# Fitting a nanobody to a RelE/StbE toxin

How does a protein grip a surface where negative charges lie among oily side chains? Covering hydrocarbon is favorable, but taking water away from a carboxylate is costly unless a polar partner replaces it. Our target, a bacterial RelE/StbE family addiction module toxin, poses this problem across its helices and a neighboring strand.

Target sequence: MQTVIETPAYLISAKEEGITPEELFNIVSFIAANPDAGDLMQGTGGARKVRFPTKHKGKSGGYRVITFFGGQNIPVFLLDIYSKSSQGNLTKSEKNELKKILTALLDEYRKEK

Starting nanobody: EVQLVESGGGLVQPGGSLRLSCAASGFIFSMYTMSWVRQAPGKGLEWVATIGTRKGLTDYVDSVKGRFTISRDNAKKSLYLQMNSLRAEDTAVYYCARGSMFVYVFDYRGQGTLVTVSS

Predicted structure:
């Protein structure tokens, strides 16, 4: 199992989507056991999109969780969560912004060593 | 380069209203949570309000609930604070702040706009 960090951005998005404490626990547990789950998002510097089903009525397609697995010695970061109805695919500029974010994250984490 | 420019401050009487604006550039505005923070003379920074990204979920410090409304316009890359029923204790420099993706802190803020509430 790998350490999972729920970033502030992820937690705010989860609140906006009405994610329950049970769902938050299930997401963390799954990602901790499967840190490389999901589809690699080209142009982001290593972000992945993981799909989770929902039992909530009216939320077809479930949730997408954006993760970053930078290596086995680094925590897996949860960056964002949204329903399909809340967000479409990221644009090229949004992917590039995410790449800048992930580069800064790695730099900051390495300075703490 | 990230820039945040606040405007709309001024002198207003108690009970009055004021609307602050913040123009953002240098980043994908819609991807970040945004906040207003304020600093009263001789005091530290106080968080005032935060607005989320997609659904615009808002949260406020208790002292401004029901009086202030935070909003955003992602197309105009702008953040707003509508301040109603102003009180003397609301006197402060107000800053527009971008939320950090990594910790519960702000990674950028503007130069601020002064709000003075006085008789």
């Amino acid at each position: 199992m790998q350490t999972v960090i729920e970033t502030p951005a992820y937690l705010i998005s989860a609140k906006e989507e009405g994610i329950t404490p049970e769902e938050l626990f299930n997401i963390v547990s799954f990602i901790a056991a499967n840190p490389d789950a999901g589809d690699l998002m080209q142009g982001t510097g290593g972000a992945r999109k993981v799909r989770f089903p929902t039992k909530h009525k009216g939320k077809s397609g479930g949730y997408r969780v954006i993760t970053f697995f930078g290596g086995q010695n680094i925590p897996v970061f949860l960056l964002d969560i949204y329903s399909k109805s809340s967000q479409g695919n990221l644009t090229k500029s949004e992917k590039n912004e995410l790449k800048k974010i992930l580069t800064a994250l790695l730099d900051e984490y390495r300075k703490e060593k | 380069e990230v820039q945040l420019v606040e405007s709309g401050g001024g002198l207003v009487q108690p009970g009055g209203s004021l609307r602050l604006s913040c123009a953002a550039s240098g980043f994908i505005f819609s991807m970040y949570t945004m906040s207003w923070v304020r600093q009263a003379p001789g005091k530290g920074l106080e968080w005032v309000a935060t607005i989320g990204t997609r659904k615009g979920l808002t949260d406020y410090v208790d002292s401004v609930k029901g009086r202030f409304t935070i909003s955003r316009d992602n197309a105009k890359k702008s953040l707003y604070l509508q301040m109603n029923s102003l009180r003397a204790e609301d006197t402060a420099v107000y800053y527009c702040a971008r939320g950090s993706m990594f910790v519960y802190v702000f990674d950028y803020r503007g130069q601020g706009t002064l709000v003075t509430v006085s008789s």

Numbering is sequential along each chain, with no antibody scheme. Every structure and outcome here is computed, and none has been tested at the bench.

Of the nanobody's binding loops, CDR1 starts against target E94, E97 and I12. CDR2 meets target K15 to E17 and the stretch from D80 to Q87, while CDR3 covers target P8, A9, I101 and L105. Each mutant is made from the running best, initially this design, and compared with it.

## 1. R54H and K55V

What happens when CDR2 takes R54H and K55V? Predicted binding is reduced. Binder R54 and K55 had formed salt bridges with target D80 and E17, respectively, and the mutant cannot be placed reliably. Removing positive charges beside these acids is a plausible cause.

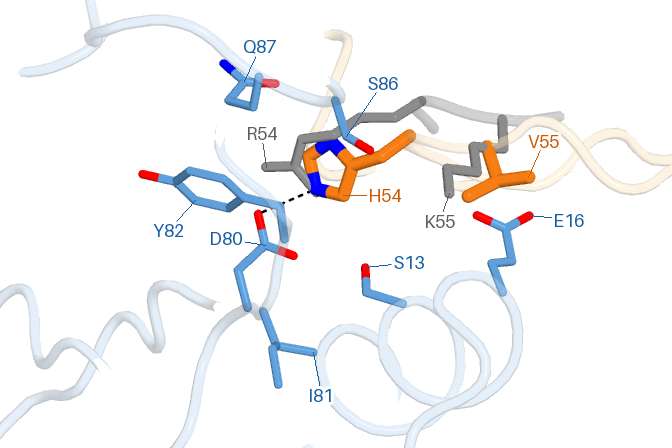
R54H and K55V near target E16, D80 and Y82, with old side chains gray, new ones orange and target residues blue. Only one of the repeated predictions is pictured each time, with dashes for its possible hydrogen bonds; some don't hold up in repeat predictions, and the text doesn't count them.

## 2. T33V and L57D

How about T33V in CDR1 with L57D in CDR2? The pair underperforms in silico. Binder T33 had rested on target I12, and binder L57 on target K15 and E16, but the new arrangement is uncertain. Aspartate may be repelled by that glutamate, though neither substitution is tested alone.

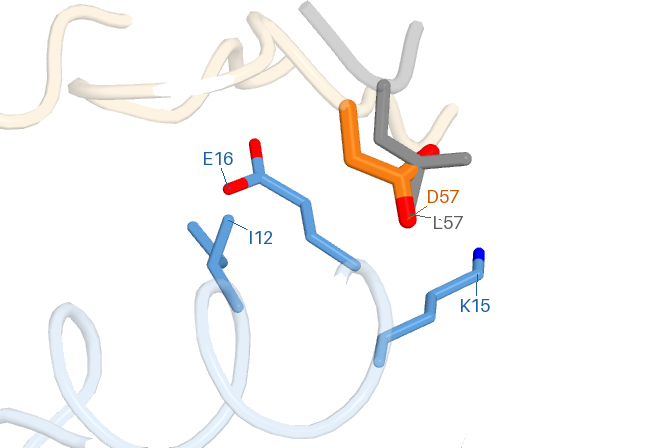
L57D beside target I12, K15 and E16.

## 3. G52T

What does G52T do in CDR2? It is predicted to be damaging. The glycine only grazes target I12 and E16, and with threonine no dependable pose emerges. A branched side chain may crowd the loop or restrict its backbone.

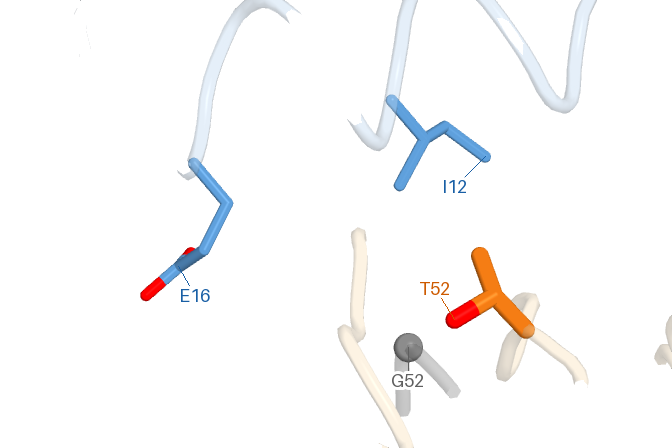
G52T beside target I12 and E16.

## 4. Y32W and Y104I

What follows from Y32W in CDR1 and Y104I in CDR3? Predicted binding is sharply reduced. Binder Y32 had hydrogen-bonded to target E97, and binder Y104 had lain against target P8, as aromatic rings often do with proline. Without a trustworthy model of the mutant complex, we cannot apportion the blame.

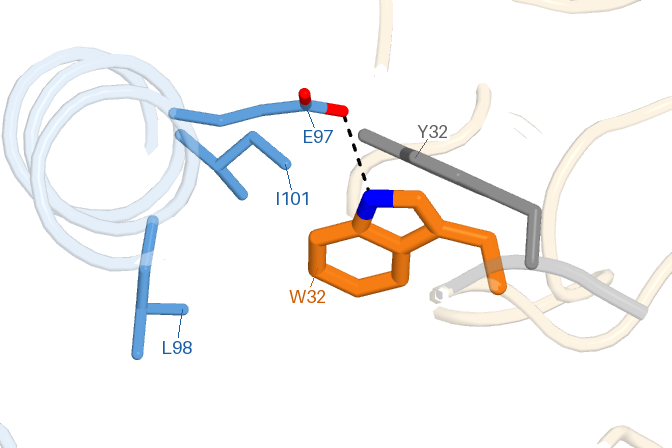
Y32W near target E97, L98 and I101.

## 5. R54N

And R54N on its own? It is far inferior by the score, with no reliable placement. Besides pairing with target D80, the arginine had touched target Y82 and S86 and hydrogen-bonded to Q87. Short, neutral asparagine probably lacks both the reach and the charge.

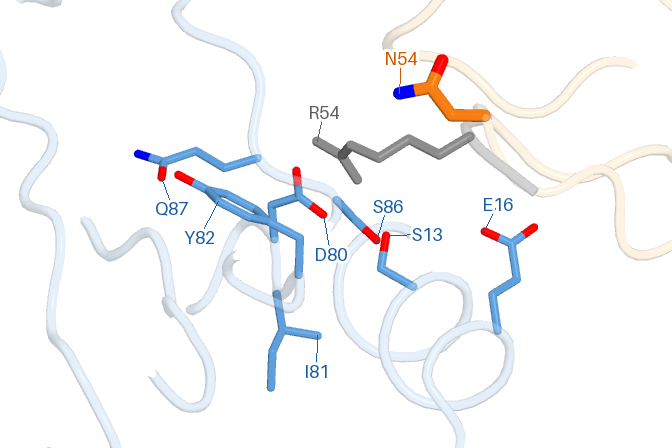
R54N near target D80, Y82, S86 and Q87.

## 6. L57A and V103F

How does L57A fare alongside V103F in CDR3? Predicted binding is essentially unchanged, and neither is kept. Alanine lets go of target K15 but retains the backbone hydrogen bond to target E16. Phenylalanine settles on target P8, which valine scarcely reached. A loss and a gain may cancel, or both may matter little.

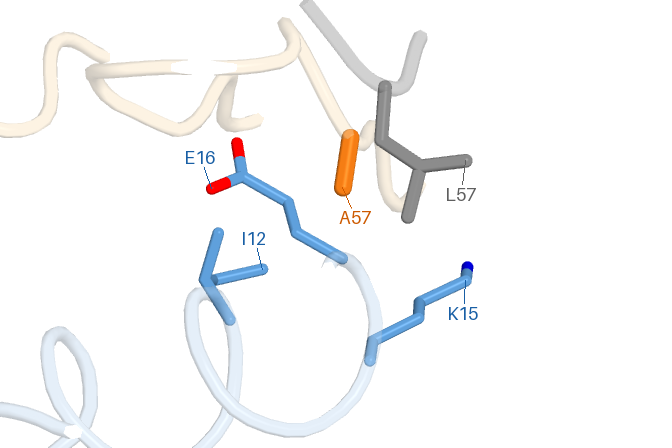
L57A beside target I12, K15 and E16.

## 7. T33I

Does T33I make a difference in CDR1? It is predicted to be tolerated, without gain, so threonine stays. Both side chains lean on target I12, suggesting that extra hydrocarbon adds little here.

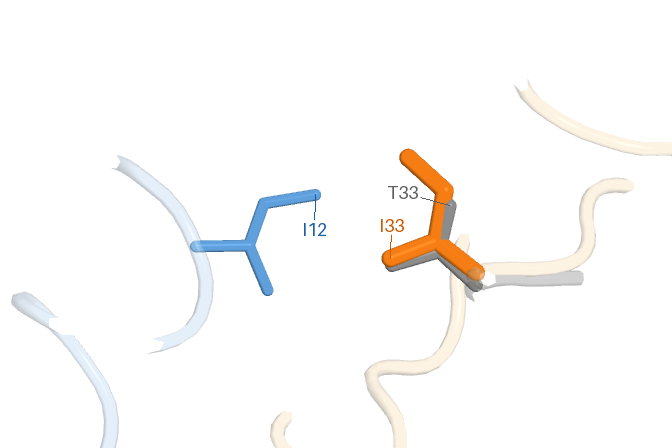
T33I beside target I12.

## 8. F102I

What of F102I in CDR3? Predicted binding is improved, and this mutant becomes the running best. Phenylalanine had contacted target I101 and L105, whereas isoleucine contacts target F77 and I101. Both are hydrophobic, so the smaller, branched shape may simply suit this patch better.

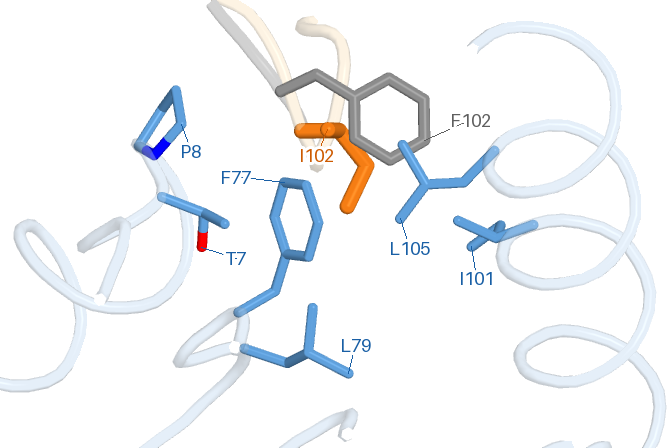
F102I among target F77, L79, I101 and L105.

## 9. Y32F and T53P

Where do Y32F in CDR1 and T53P in CDR2 take us? The mutant is far superior by the score, and both are carried forward. Lacking its hydroxyl, binder residue 32 leaves target E97 for the nonpolar target I101. At binder position 53, a backbone hydrogen bond to target E16 gives way to proline packing against target I12, perhaps with a stiffer loop.

The neighbors rearrange too. Binder V2 and F27 now meet target E97, binder I28 moves to target L90, and binder M31 leaves target E94 and E97. The gain belongs to the pair, since the substitutions arrive together.

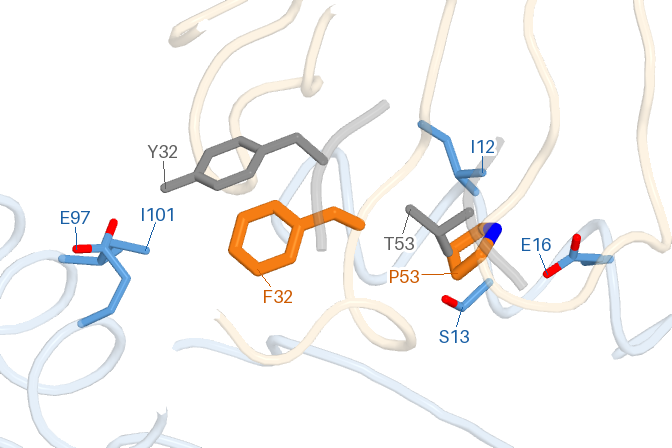
Y32F and T53P with target I12, E16, E97 and I101.

## 10. F32Y and K55R

What if F32Y restores the tyrosine while K55R alters CDR2? The result underperforms in silico. Tyrosine regains its hydrogen bond to target E97 and arginine forms a salt bridge with target E17, yet the nanobody shifts and loses the new contacts of its V2, F27 and I28. Added polar bonds apparently need not repay a change of pose.

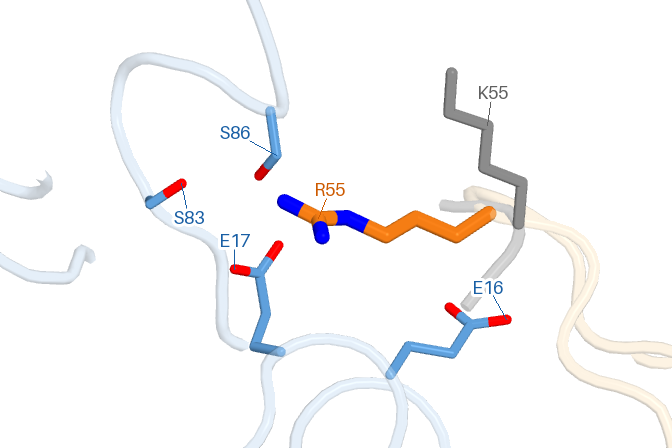
K55R near target E16, E17, S83 and S86.

## 11. M101Y and Y104M

How does CDR3 respond to M101Y with Y104M? The swap is predicted to be very damaging. Tyrosine at binder position 101 adds contact with target I101 but loses the backbone-to-backbone hydrogen bond with target A9. Binder M104 finds no steady partner where the ring had covered target P8. Either loss could be responsible.

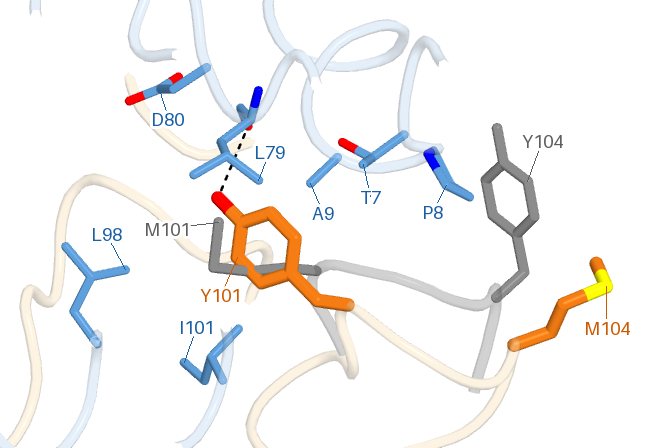
M101Y and Y104M near target P8, A9, L79 and I101.

## 12. G52T and M101F

What comes of combining G52T with M101F? Predicted binding is greatly reduced. Threonine gains packing and a hydrogen bond at target E16, but phenylalanine lacks methionine's backbone bond to target A9, and the pose moves. Both aromatics tried at binder position 101 lose that bond, suggesting that a ring displaces the backbone, although neither is tested alone.

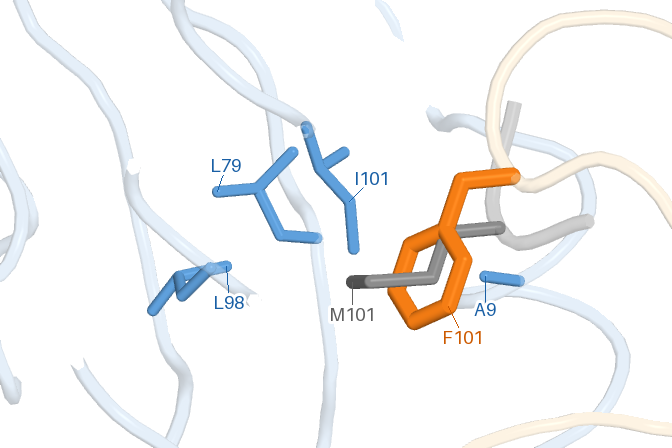
M101F among target A9, L79, L98 and I101.

## 13. L57Y

What does L57Y bring to CDR2? It is inferior by the score. Tyrosine keeps leucine's contacts with target K15 and E16 and adds I12. Across the interface, however, binder V2 and F27 leave target E97, and binder I28 leaves target L90. The local gain seems to carry a distant cost.

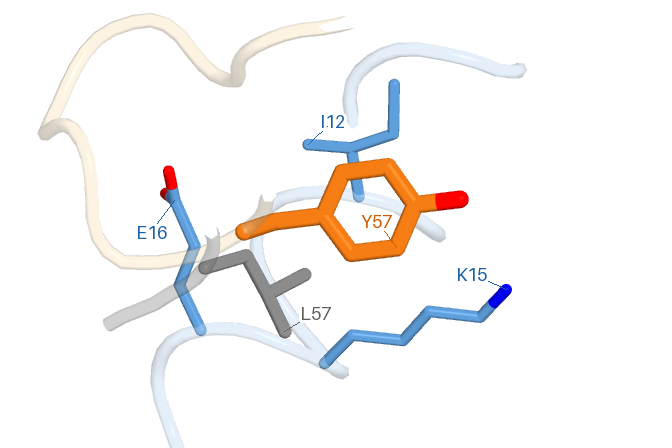
L57Y beside target I12, K15 and E16.

## 14. L57T and R98K

And L57T together with R98K in CDR3? This mutant underperforms badly in silico. Threonine still touches target K15 and E16, but lysine fails to keep arginine's salt bridge to target E97, and the nanobody shifts. The lost bridge is the likelier cause, as equal charge does not guarantee equal reach or geometry.

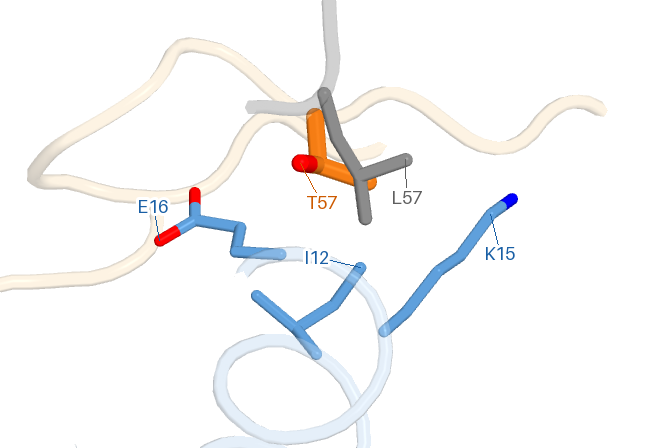
L57T beside target I12, K15 and E16.

## 15. G52R and R54K

How do G52R and R54K play out in CDR2? They are predicted to be severely damaging, and no convincing complex emerges. Arginine may not fit where glycine sat near target E16, and lysine may not reproduce binder R54's hold on target D80 and Y82.

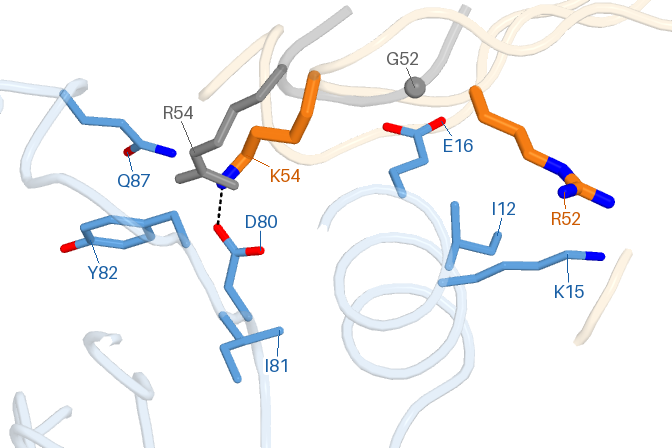
G52R and R54K near target I12, E16, D80 and Y82.

## 16. M101L and V103K

What happens with M101L and V103K in CDR3? The pair outperforms the running best in silico, and both are kept. Leucine gives up target L79 but preserves the packing and backbone bond at target A9. Where valine only brushed target P8, lysine reaches target E108 and forms a salt bridge. That bridge is an attractive explanation, though leucine may contribute.

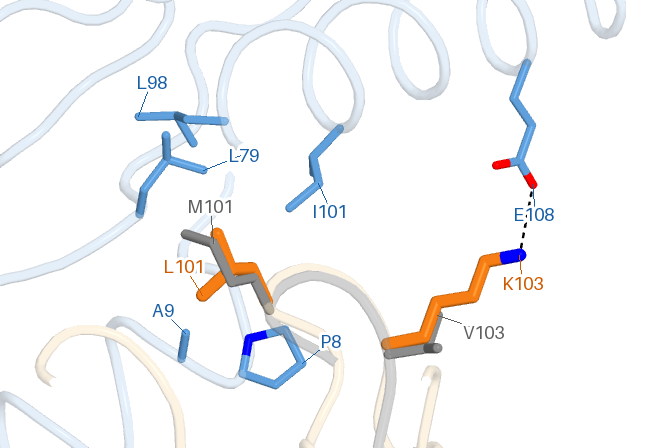
M101L and V103K with target P8, A9, L79 and E108.

## 17. P53A

What is the effect of P53A in CDR2? Predicted binding is reduced by a wide margin. Proline by now only skims target I12, S13 and E16, and alanine skims just E16, so direct contacts explain little. The pose shifts, however, and binder V2, F27 and I28 lose their partners at target E97 and L90. Proline probably works by shaping the loop.

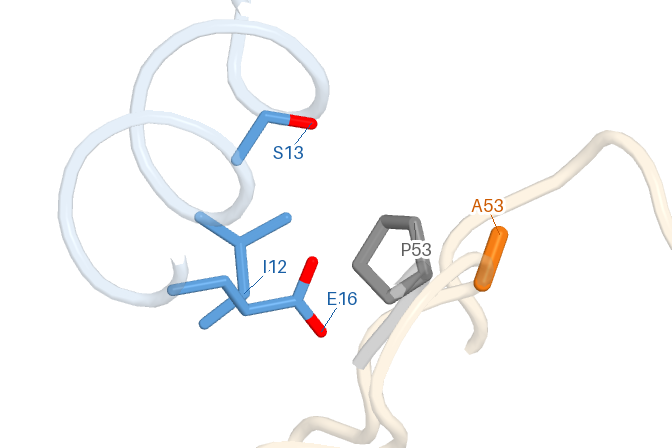
P53A near target I12, S13 and E16.

## 18. I28Y and R54L

How about I28Y in CDR1 with R54L? The mutant is far inferior by the score, and its position is uncertain. Binder I28 had nestled against target L90 and E94, where tyrosine may be too bulky. Leucine, meanwhile, cannot replace arginine's salt bridge to target D80.

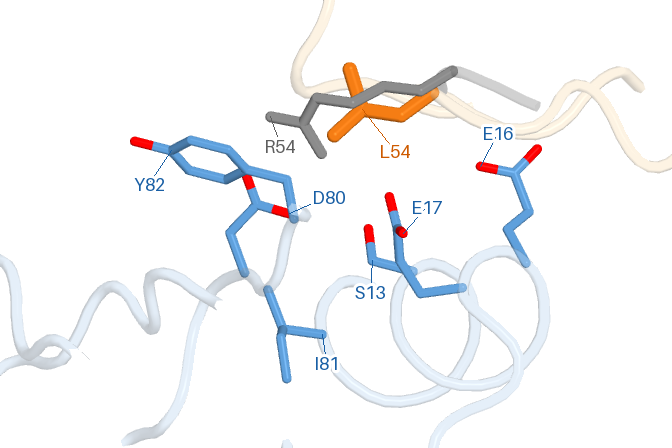
R54L, overlaid on the earlier design's pose, near target E16, D80 and Y82.

## 19. R54Y

What does R54Y do alone? It is predicted to be highly damaging. Tyrosine retains the backbone hydrogen bond to target E16 and the packing on target Y82, and adds target S86, but the salt bridge to target D80 is gone. With so much else preserved, the missing charge pair is the likely reason.

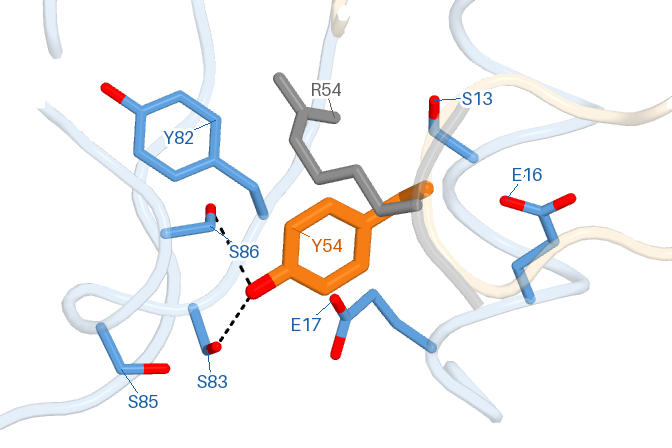
R54Y near target E16, Y82 and S86.

## What this target wants

The best design overall is mutant 16, which carries Y32F, T53P, M101L, F102I and V103K. It is far superior to the start by the score, and its interface is modelled with confidence.

Final sequence: EVQLVESGGGLVQPGGSLRLSCAASGFIFSMFTMSWVRQAPGKGLEWVATIGPRKGLTDYVDSVKGRFTISRDNAKKSLYLQMNSLRAEDTAVYYCARGSLIKYVFDYRGQGTLVTVSS

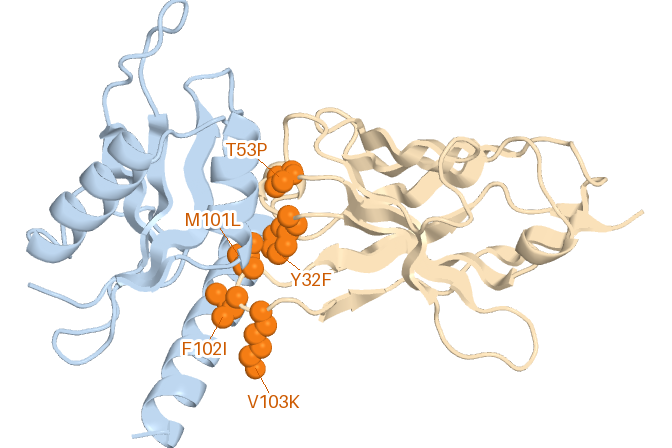
The final complex, with the target pale blue, the binder pale orange and side chains that differ from the start as orange spheres.

The predictions favor well-placed positive charges facing the target's acids. The clearest case is binder R54 against target D80, since every mutant replacing it fares worse. Binder R98 pairs with target E97, and binder lysines 55, 77 and 103 pair with target E17, E94 and E108, respectively.

On the nonpolar patches, they favor medium aliphatic side chains at binder positions 101 and 102, against target A9 and L105, and aromatic rings at binder positions 32 and 104, against target I101 and P8. In CDR2, glycine 52 and proline 53 appear to shape a loop whose backbone hydrogen-bonds to target E16, while position 33 in CDR1 accepts threonine or isoleucine.

They disfavor replacing binder R54 or P53, enlarging binder G52 and putting tyrosine at position 57. Paired substitutions also caution against rings at binder position 101, aspartate at 57, lysine at 98 and loss of the ring at 104. In these models, an added contact is worth little if it unsettles the rest of the interface.